A single phenylalanine, near the end of the chain, is the only aromatic residue in a mostly helical site of aliphatic, polar and charged side chains. The site belongs to a FrmR-family DNA-binding transcriptional regulator from Eubacteriales, the target of an 83-residue minibinder with two helices. Every structure and outcome here is computed, with a model judging each interface in place of an experiment.

Target sequence, possibly one domain of the protein: MGGLYMNEVHKHNHENTKAVINRLSRAIGHLESVKKMVEDGRDCSEVLIQIAAVKSAVNNIGKIILQDHINNCVVNAVETGDKKVIEDLNKAIEQFIK

Starting binder: SASEIVRLLKRLFRNVRRMFFRLISNLISKYKSLRRRIRDDGDDDGDDDLDDIEEDLADAAAMGARTQARIARLIERAARLAA

The predicted pose of the binder on its target:
């Protein structure tokens, strides 16, 4: 164990990275299950319901990543006066929510 | 400059608010659609699905509020530096 880790940015990234990876793993497993449903000849309406659920889960993962990025990057940008970071973040959000 | 950072942060606040509003609106729409299907079709296991959407709504609302509050505090801080 590396003693006291006082850099809150790295600590915060590890916690949220793990949460994002876990949600991605769940979505991957869900999509593998849907693939098997298609292979087994399950009804198309059942498959489409599951596809919609995976789509929603992936969309939510994207929002979590964006929120985490916002929370971590904005503090640093204000402290350093780095306008470019804030500009790029605004552009990314605007593209994501089109 | 500090005043430019404030402008960019205010734009960020509006963008984040818009993002969460869209997410919450989509979840509400999904909830209403599912509730109608359960009521009309008598689906016994649909209550768990409604509970899942309610949890997602609560999470989205809490996340949106925290993120917007953090940006608002950073706007105030940046405005003080610009003074």
């Amino acid at each position: 164990m590396g003693g006291l880790y006082m850099n809150e940015v790295h600590k915060h990234n590890h916690e949220n990275t793990k949460a994002v990876i876990n949600r991605l793993s769940r979505a991957i497993g869900h999509l593998e299950s849907v693939k098997k449903m298609v292979e087994d000849g399950r009804d198309c309406s059942e498959v489409l319901i599951q596809i919609a659920a995976v789509k929603s889960a992936v969309n939510n993962i994207g929002k979590i990543i964006l929120q985490d990025h916002i929370n971590n990057c904005v503090v640093n940008a204000v402290e350093t006066g780095d306008k470019k970071v804030i500009e790029d973040l605004n552009k990314a959000i605007e593209q994501f929510i089109k | 400059s500090a005043s430019e950072i404030v402008r960019l942060l205010k734009r960020l606040f509006r963008n984040v608010r818009r993002m969460f509003f869209r997410l919450i609106s989509n979840l509400i729409s999904k909830y209403k659609s599912l509730r109608r299907r359960i009521r009309d079709d008598g689906d016994d296991d649909g209550d768990d699905d409604l509970d899942d959407i309610e949890e997602d709504l609560a999470d989205a609302a809490a996340m949106g509020a925290r993120t917007q509050a953090r940006i608002a505090r950073l706007i105030e801080r940046a405005a003080r530096l610009a003074a």

Edited positions always belong to the binder. Each design is built from the current lead and compared with it, beginning with the starting binder.

## Design 1

What follows from L to I at position 8 and R to K at position 11? On the first helix, L8 lies against target K83, I86 and E87, while R11 touches target N90 and forms a salt bridge with E94.

The design scores below the current lead. Both replacements keep those contacts, although binder N15 stops packing against target E94. The contacts offer little explanation.

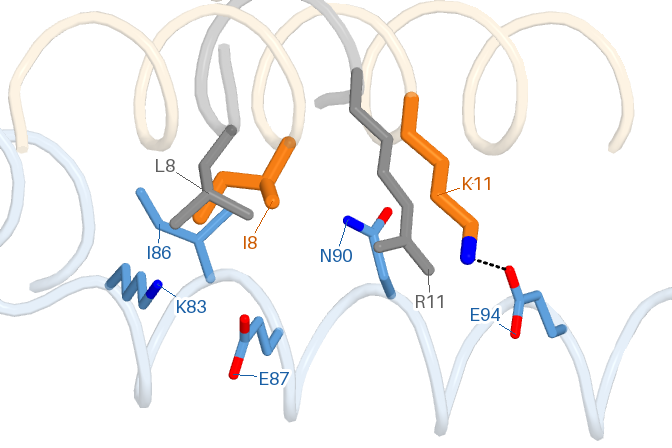
L to I at 8 and R to K at 11 beside target K83, I86, E87, N90 and E94, with old side chains gray, new ones orange and the target blue. Each close-up shows one of several predicted models, with close polar atoms joined by dashes; only those that persist from model to model count as bonds in the text.

## Design 2

How do M to L at position 19, K to R at 30 and S to F at 33 fare? Along the first helix, M19 touches target L66 and I97, K30 grazes target S56, and S33 has no lasting partner.

This design ranks higher and becomes the current lead. L19 meets target F96 and I97, R30 reaches A53, and F33 covers I49. Burying more nonpolar surface probably helps, though no edit can be credited alone.

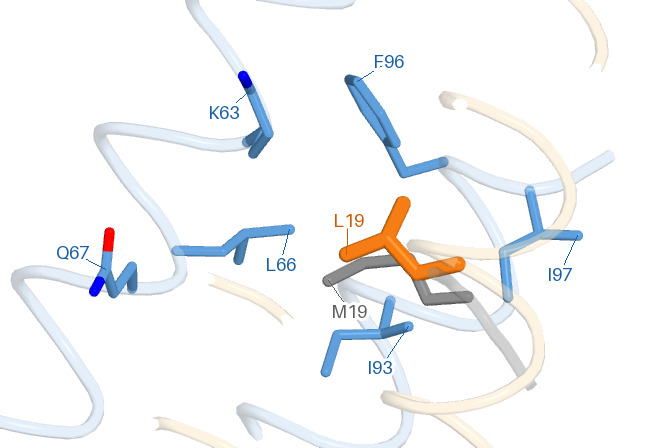
M to L at 19, near target L66, F96 and I97.

## Design 3

What about R to Q at position 11, F to Y at 33 and D to K at 56? R11 pairs with target E94, F33 rests on target I49, and second-helix D56 hydrogen-bonds to target N60.

The design scores level with the current lead, which stays. Q11 hydrogen-bonds to E94, Y33 keeps I49, and K56 loses its partner. Unless effects cancel, neither the salt bridge nor the N60 bond seems essential.

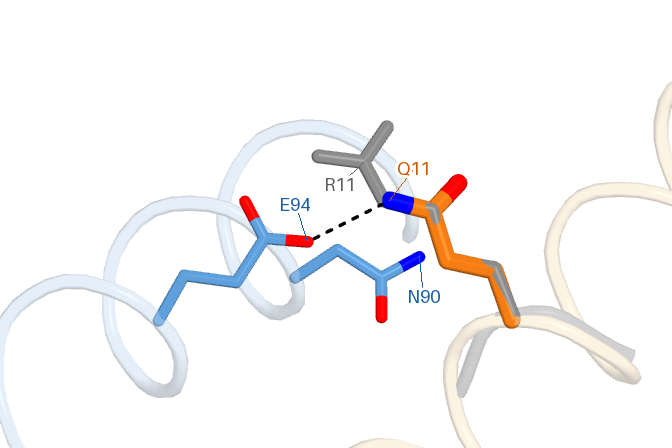
R to Q at 11, with target N90 and E94.

## Design 4

Where do I to L at position 5 and L to A at 12 leave the design? I5 sits against target G81, K83 and I86. L12 contacts target V74, L89 and N90.

It lands far below the current lead. L5 retains only K83, A12 keeps just a backbone hydrogen bond to N90, and binder L9 loses target V78. Alanine probably leaves a hydrophobic hollow unfilled, though the edit at 5 may share the cost.

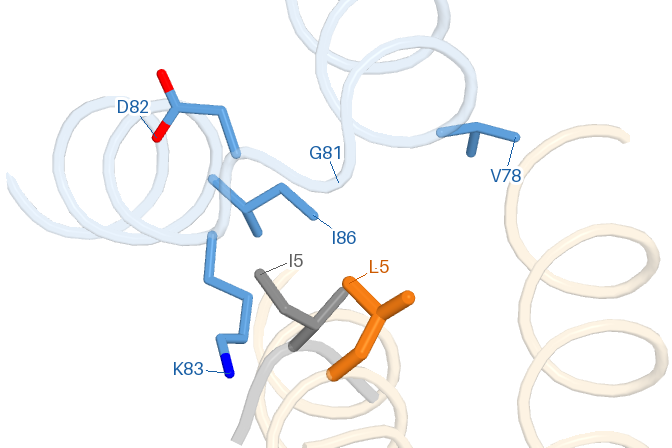
I to L at 5, near target G81, K83 and I86.

## Design 5

What comes of R to N at position 11 with R to A at 18? R11 engages target N90 and E94, while R18 only brushes target I97.

The pair ranks lower. N11 hardly reaches N90 and loses E94, while A18 remains marginal. Asparagine may be too short to bridge a gap that glutamine spans.

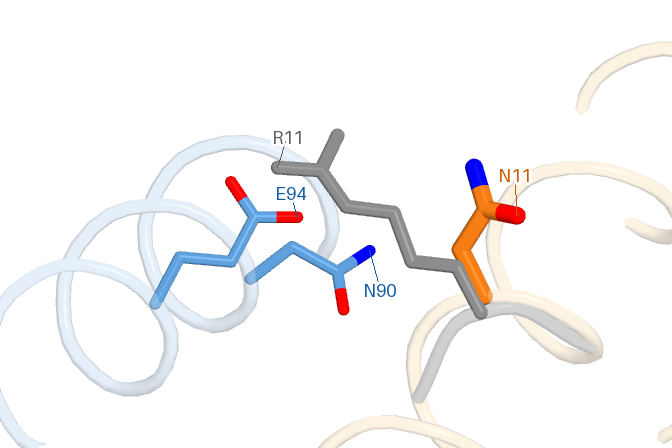
R to N at 11, with target N90 and E94.

## Design 6

How does the interface respond to F to R at position 33 and A to S at 78? F33 covers target I49, and second-helix A78 skims target V78.

The design scores below the current lead. R33 finds no stable contact, S78 stays peripheral, and binder I5, L23 and R70 each lose an interaction. A charged side chain is probably a poor cover for isoleucine.

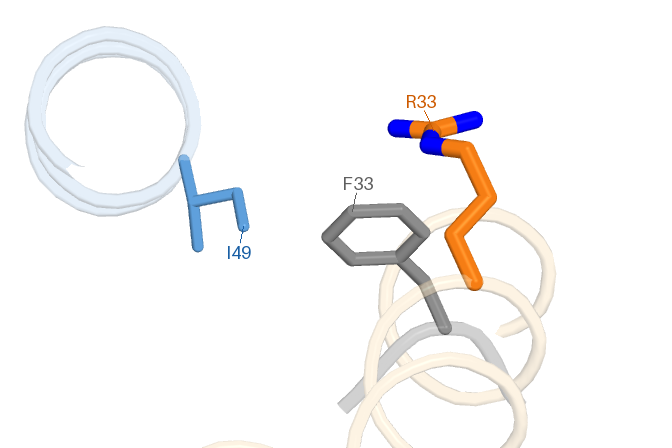
F to R at 33, beside target I49.

## Design 7

What happens with R to L at position 30, F to M at 33 and R to N at 70? R30 and F33 lie on target A53 and I49 respectively, and second-helix R70 hydrogen-bonds to target N71.

This combination ranks lower. L30 and M33 keep the same partners, but the shorter N70 loses N71. That loss may matter, as may the change from a flat ring to a flexible chain at 33.

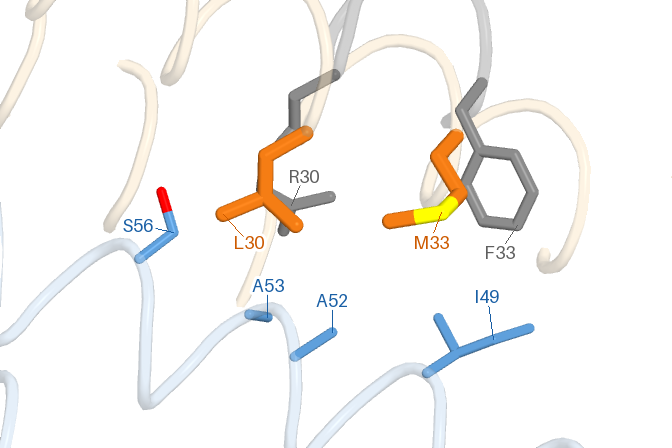
R to L at 30 and F to M at 33, near target I49, A53 and S56.

## Design 8

What is the effect of R to N at position 11, L to E at 12 and R to D at 22? R11 pairs with target E94, L12 nestles against target V74 and L89, and R22 touches target I97 and hydrogen-bonds to its backbone.

The design falls far below the current lead, and the model cannot place it reliably. Burying a charge at 12 is a plausible cause, and aspartate at 22 could not donate arginine's hydrogen bond.

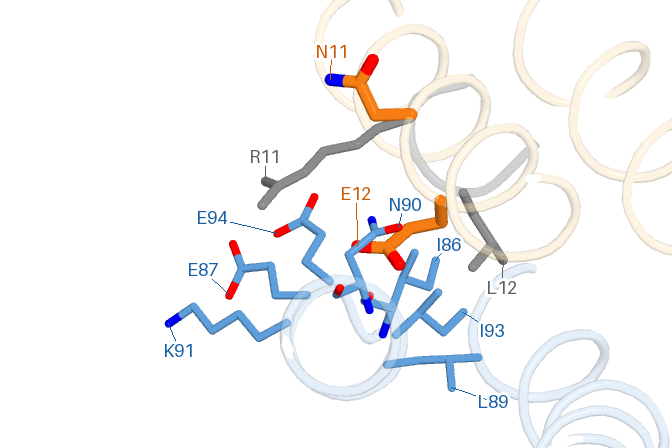
L to E at 12 and R to N at 11, laid onto the lead's pose near target L89, N90 and E94.

## Design 9

How do E to F at position 4 and R to K at 30 compare? E4 forms a salt bridge with target K83 but sits near like-charged E87. R30 touches target A53.

Together they rank far lower. F4 touches K83 without pairing charges, K30 only grazes A52, and binder I5, F20 and L23 lose contacts. The salt bridge may outweigh the nearby repulsion, but the edit at 30 clouds that inference.

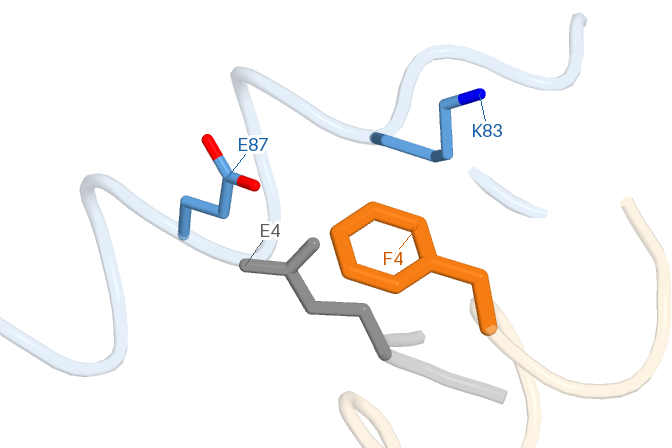
E to F at 4, with target K83 and E87.

## Design 10

What do R to F at position 30 and F to Y at 33 bring? The old residues rest on target A53 and I49 respectively.

The result scores below the current lead. F30 touches A52 and A53, Y33 keeps I49, and binder L23 loses target N59. Since tyrosine appears tolerated in design 3, the stiff ring at 30 is the likelier cause.

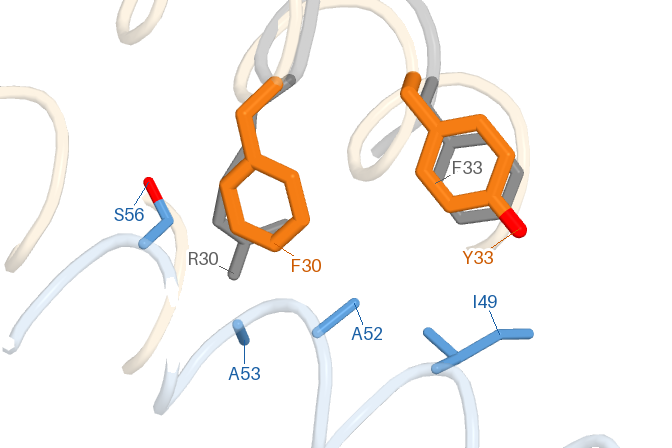
R to F at 30 and F to Y at 33, near target I49, A52 and A53.

## Design 11

How about L to F at position 12 and L to S at 19? L12 contacts target V74, L89 and N90, and L19 lies against target F96 and I97.

This design ranks far lower, with no dependable binding geometry. A ring may crowd position 12, while serine would remove most of the nonpolar surface at 19.

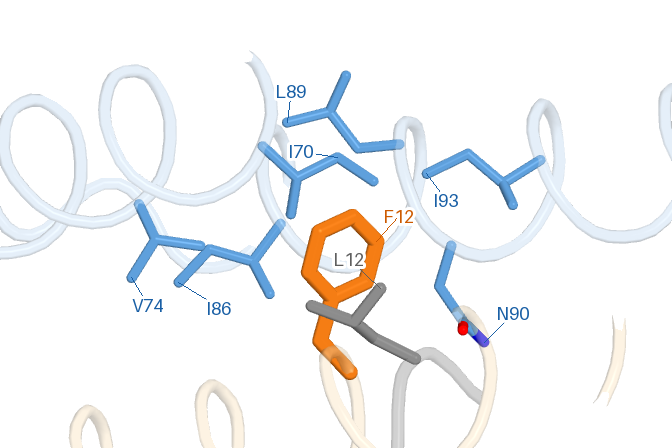
L to F at 12, among target V74, L89, N90 and I93.

## Design 12

What results from N to L at position 15 and R to K at 70? N15 hydrogen-bonds to target N90 and E94 and touches I93. R70 hydrogen-bonds to target N71.

The design scores above the current lead and replaces it. L15 packs against N90 and E94, K70 against N71, and binder L12 loses N90. The lost hydrogen bonds are evidently dispensable here. Leucine favors helices more than asparagine does and costs less to bury, which may explain the gain, though K70 could contribute.

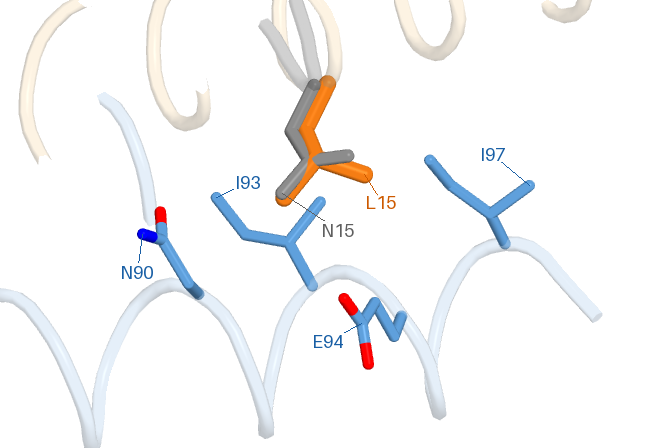
N to L at 15, near target N90, I93 and E94.

## Design 13

Where do L to W at position 12 and F to L at 33 rank? L12 now rests on target L89, and F33 on target I49.

They rank far lower, and the predicted placement is unreliable. Tryptophan may be too bulky. With smaller, charged and larger replacements all appearing in much lower-ranked designs, position 12 seems to need leucine's size and nonpolar character, though it is never edited alone.

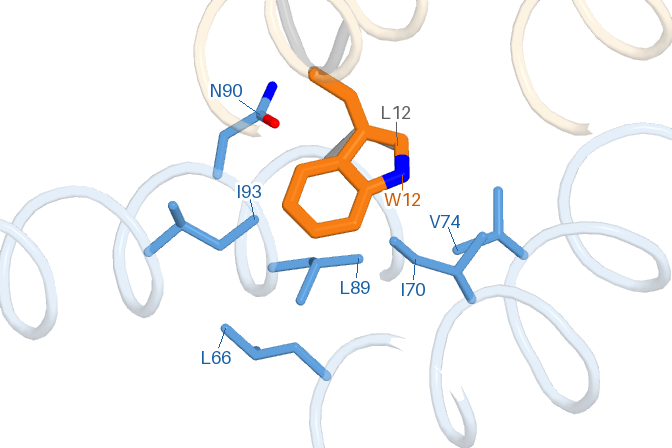
L to W at 12, laid onto the lead's pose near target V74, L89 and I93.

## Design 14

What changes with R to Q at position 22 and L to I at 74? R22 both touches target I97 and hydrogen-bonds to its backbone. Second-helix L74 contacts target V75.

The design scores below the current lead. Q22 keeps the bond but loses the packing, while I74 touches V74, V75 and V78. The wider contact may not offset arginine's lost packing or isoleucine's weaker preference for helices.

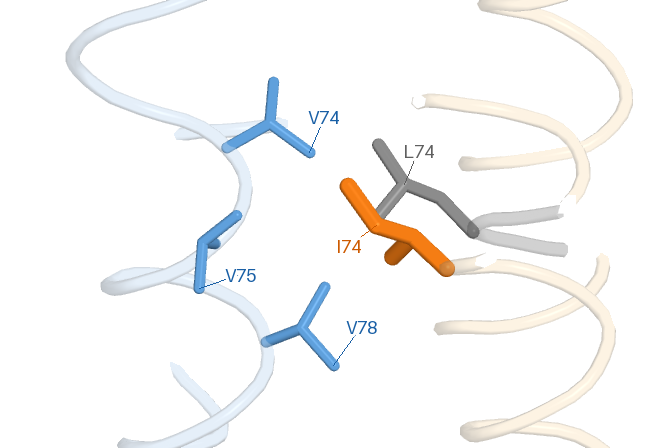
L to I at 74, beside target V74, V75 and V78.

## Design 15

How do L to I at position 19 and R to L at 37 perform? L19 meets target F96 and I97. First-helix R37 forms a salt bridge with target E46 and leans on I49.

The pair ranks lower. I19 trades F96 for K63 and I93, while L37 loses the salt bridge and scarcely reaches I49. Either altered branching at 19 or lost charge and reach at 37 could be responsible.

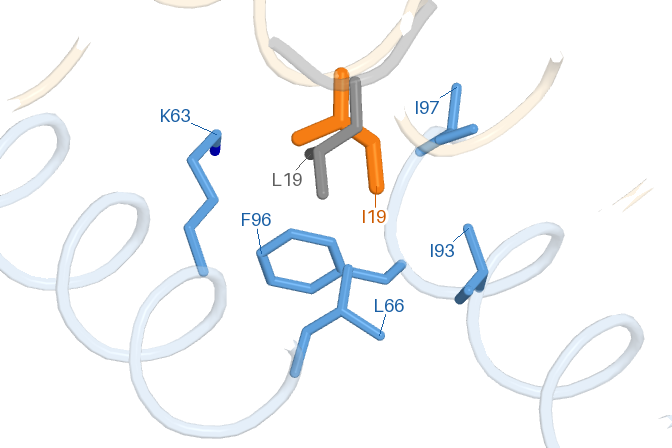
L to I at 19, near target K63, I93, F96 and I97.

## Design 16

What follows L to F at position 23 and A to D at 60? L23 fits against target N59 and K63, and second-helix A60 just brushes target K63.

The design scores far below the current lead and has no trustworthy docked position. Both edits add bulk near K63, so crowding is plausible, despite the attraction aspartate might offer that lysine.

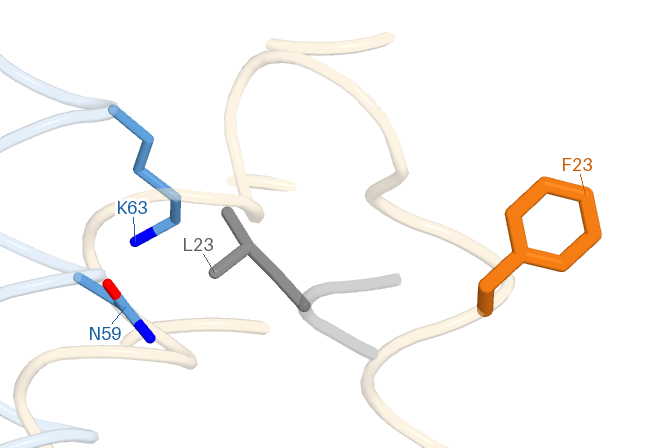
L to F at 23, laid onto the lead's pose beside target N59 and K63.

## Design 17

What do L to N at position 27 and G to L at 46 do? First-helix L27 makes only glancing contact with target S56, and G46, toward the start of the second helix, has no regular partner.

This design ranks higher and becomes the current lead. N27 hydrogen-bonds to S56, while L46 grazes I49. Binder R30 and R37 also gain hydrogen bonds, to target S56 and S45 respectively. Polar partners probably suit these serines, though replacing glycine may also steady the binder.

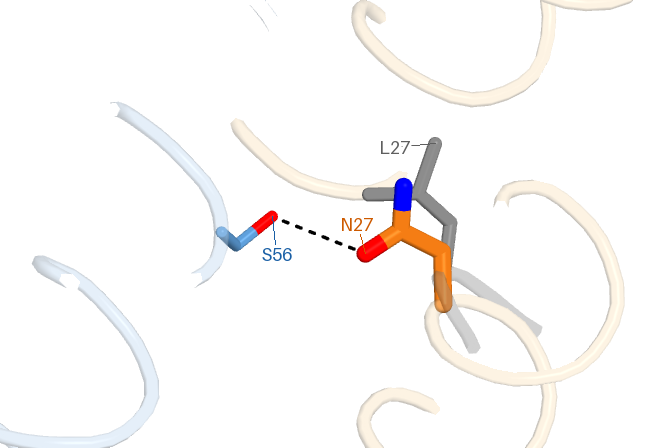
L to N at 27, beside target S56.

## What the target wants

The best design overall is design 17, which carries the edits of designs 2 and 12 along with its own. It ranks far higher than the starting binder, and its interface is predicted with confidence.

Final binder: SASEIVRLLKRLFRLVRRLFFRLISNNISRYKFLRRRIRDDGDDDLDDDLDDIEEDLADAAAMGARTQAKIARLIERAARLAA

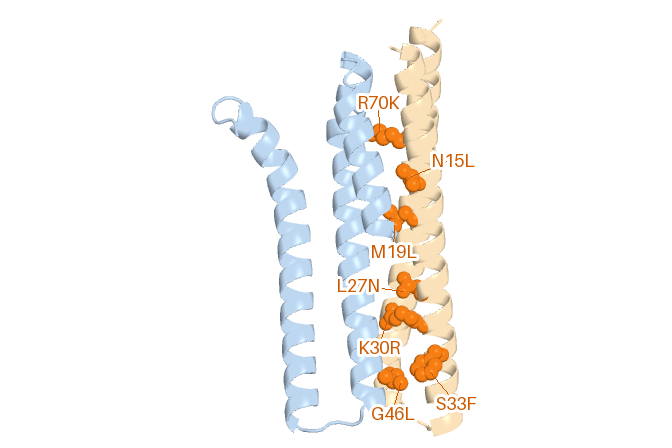
The final complex, with the target pale blue, the binder pale orange and side chains that differ from the start as orange spheres.

The predictions favor a long first helix that carries most of the interface, although edits made in groups leave individual contributions uncertain. Its nonpolar face uses binder I5, L8 and L9 around target I86, L12 on target L89, L15 against target N90 and E94, L19 on target F96 and I97, and L23 by target N59 and K63. An aromatic residue at binder position 33 covers target I49. The second helix adds support through binder M63, I71 and L74.

Around this face, the predictions favor polar groups with the right reach: binder E4 for target K83, arginine or glutamine at 11 for target E94, R22 for the backbone of target I97, N27 and R30 for target S56, and R37 near target S45 and E46. They argue against shrinking, enlarging or charging position 12, placing rings at 4, 23 or 30, putting a charge at 33, and assuming that leucine and isoleucine are interchangeable.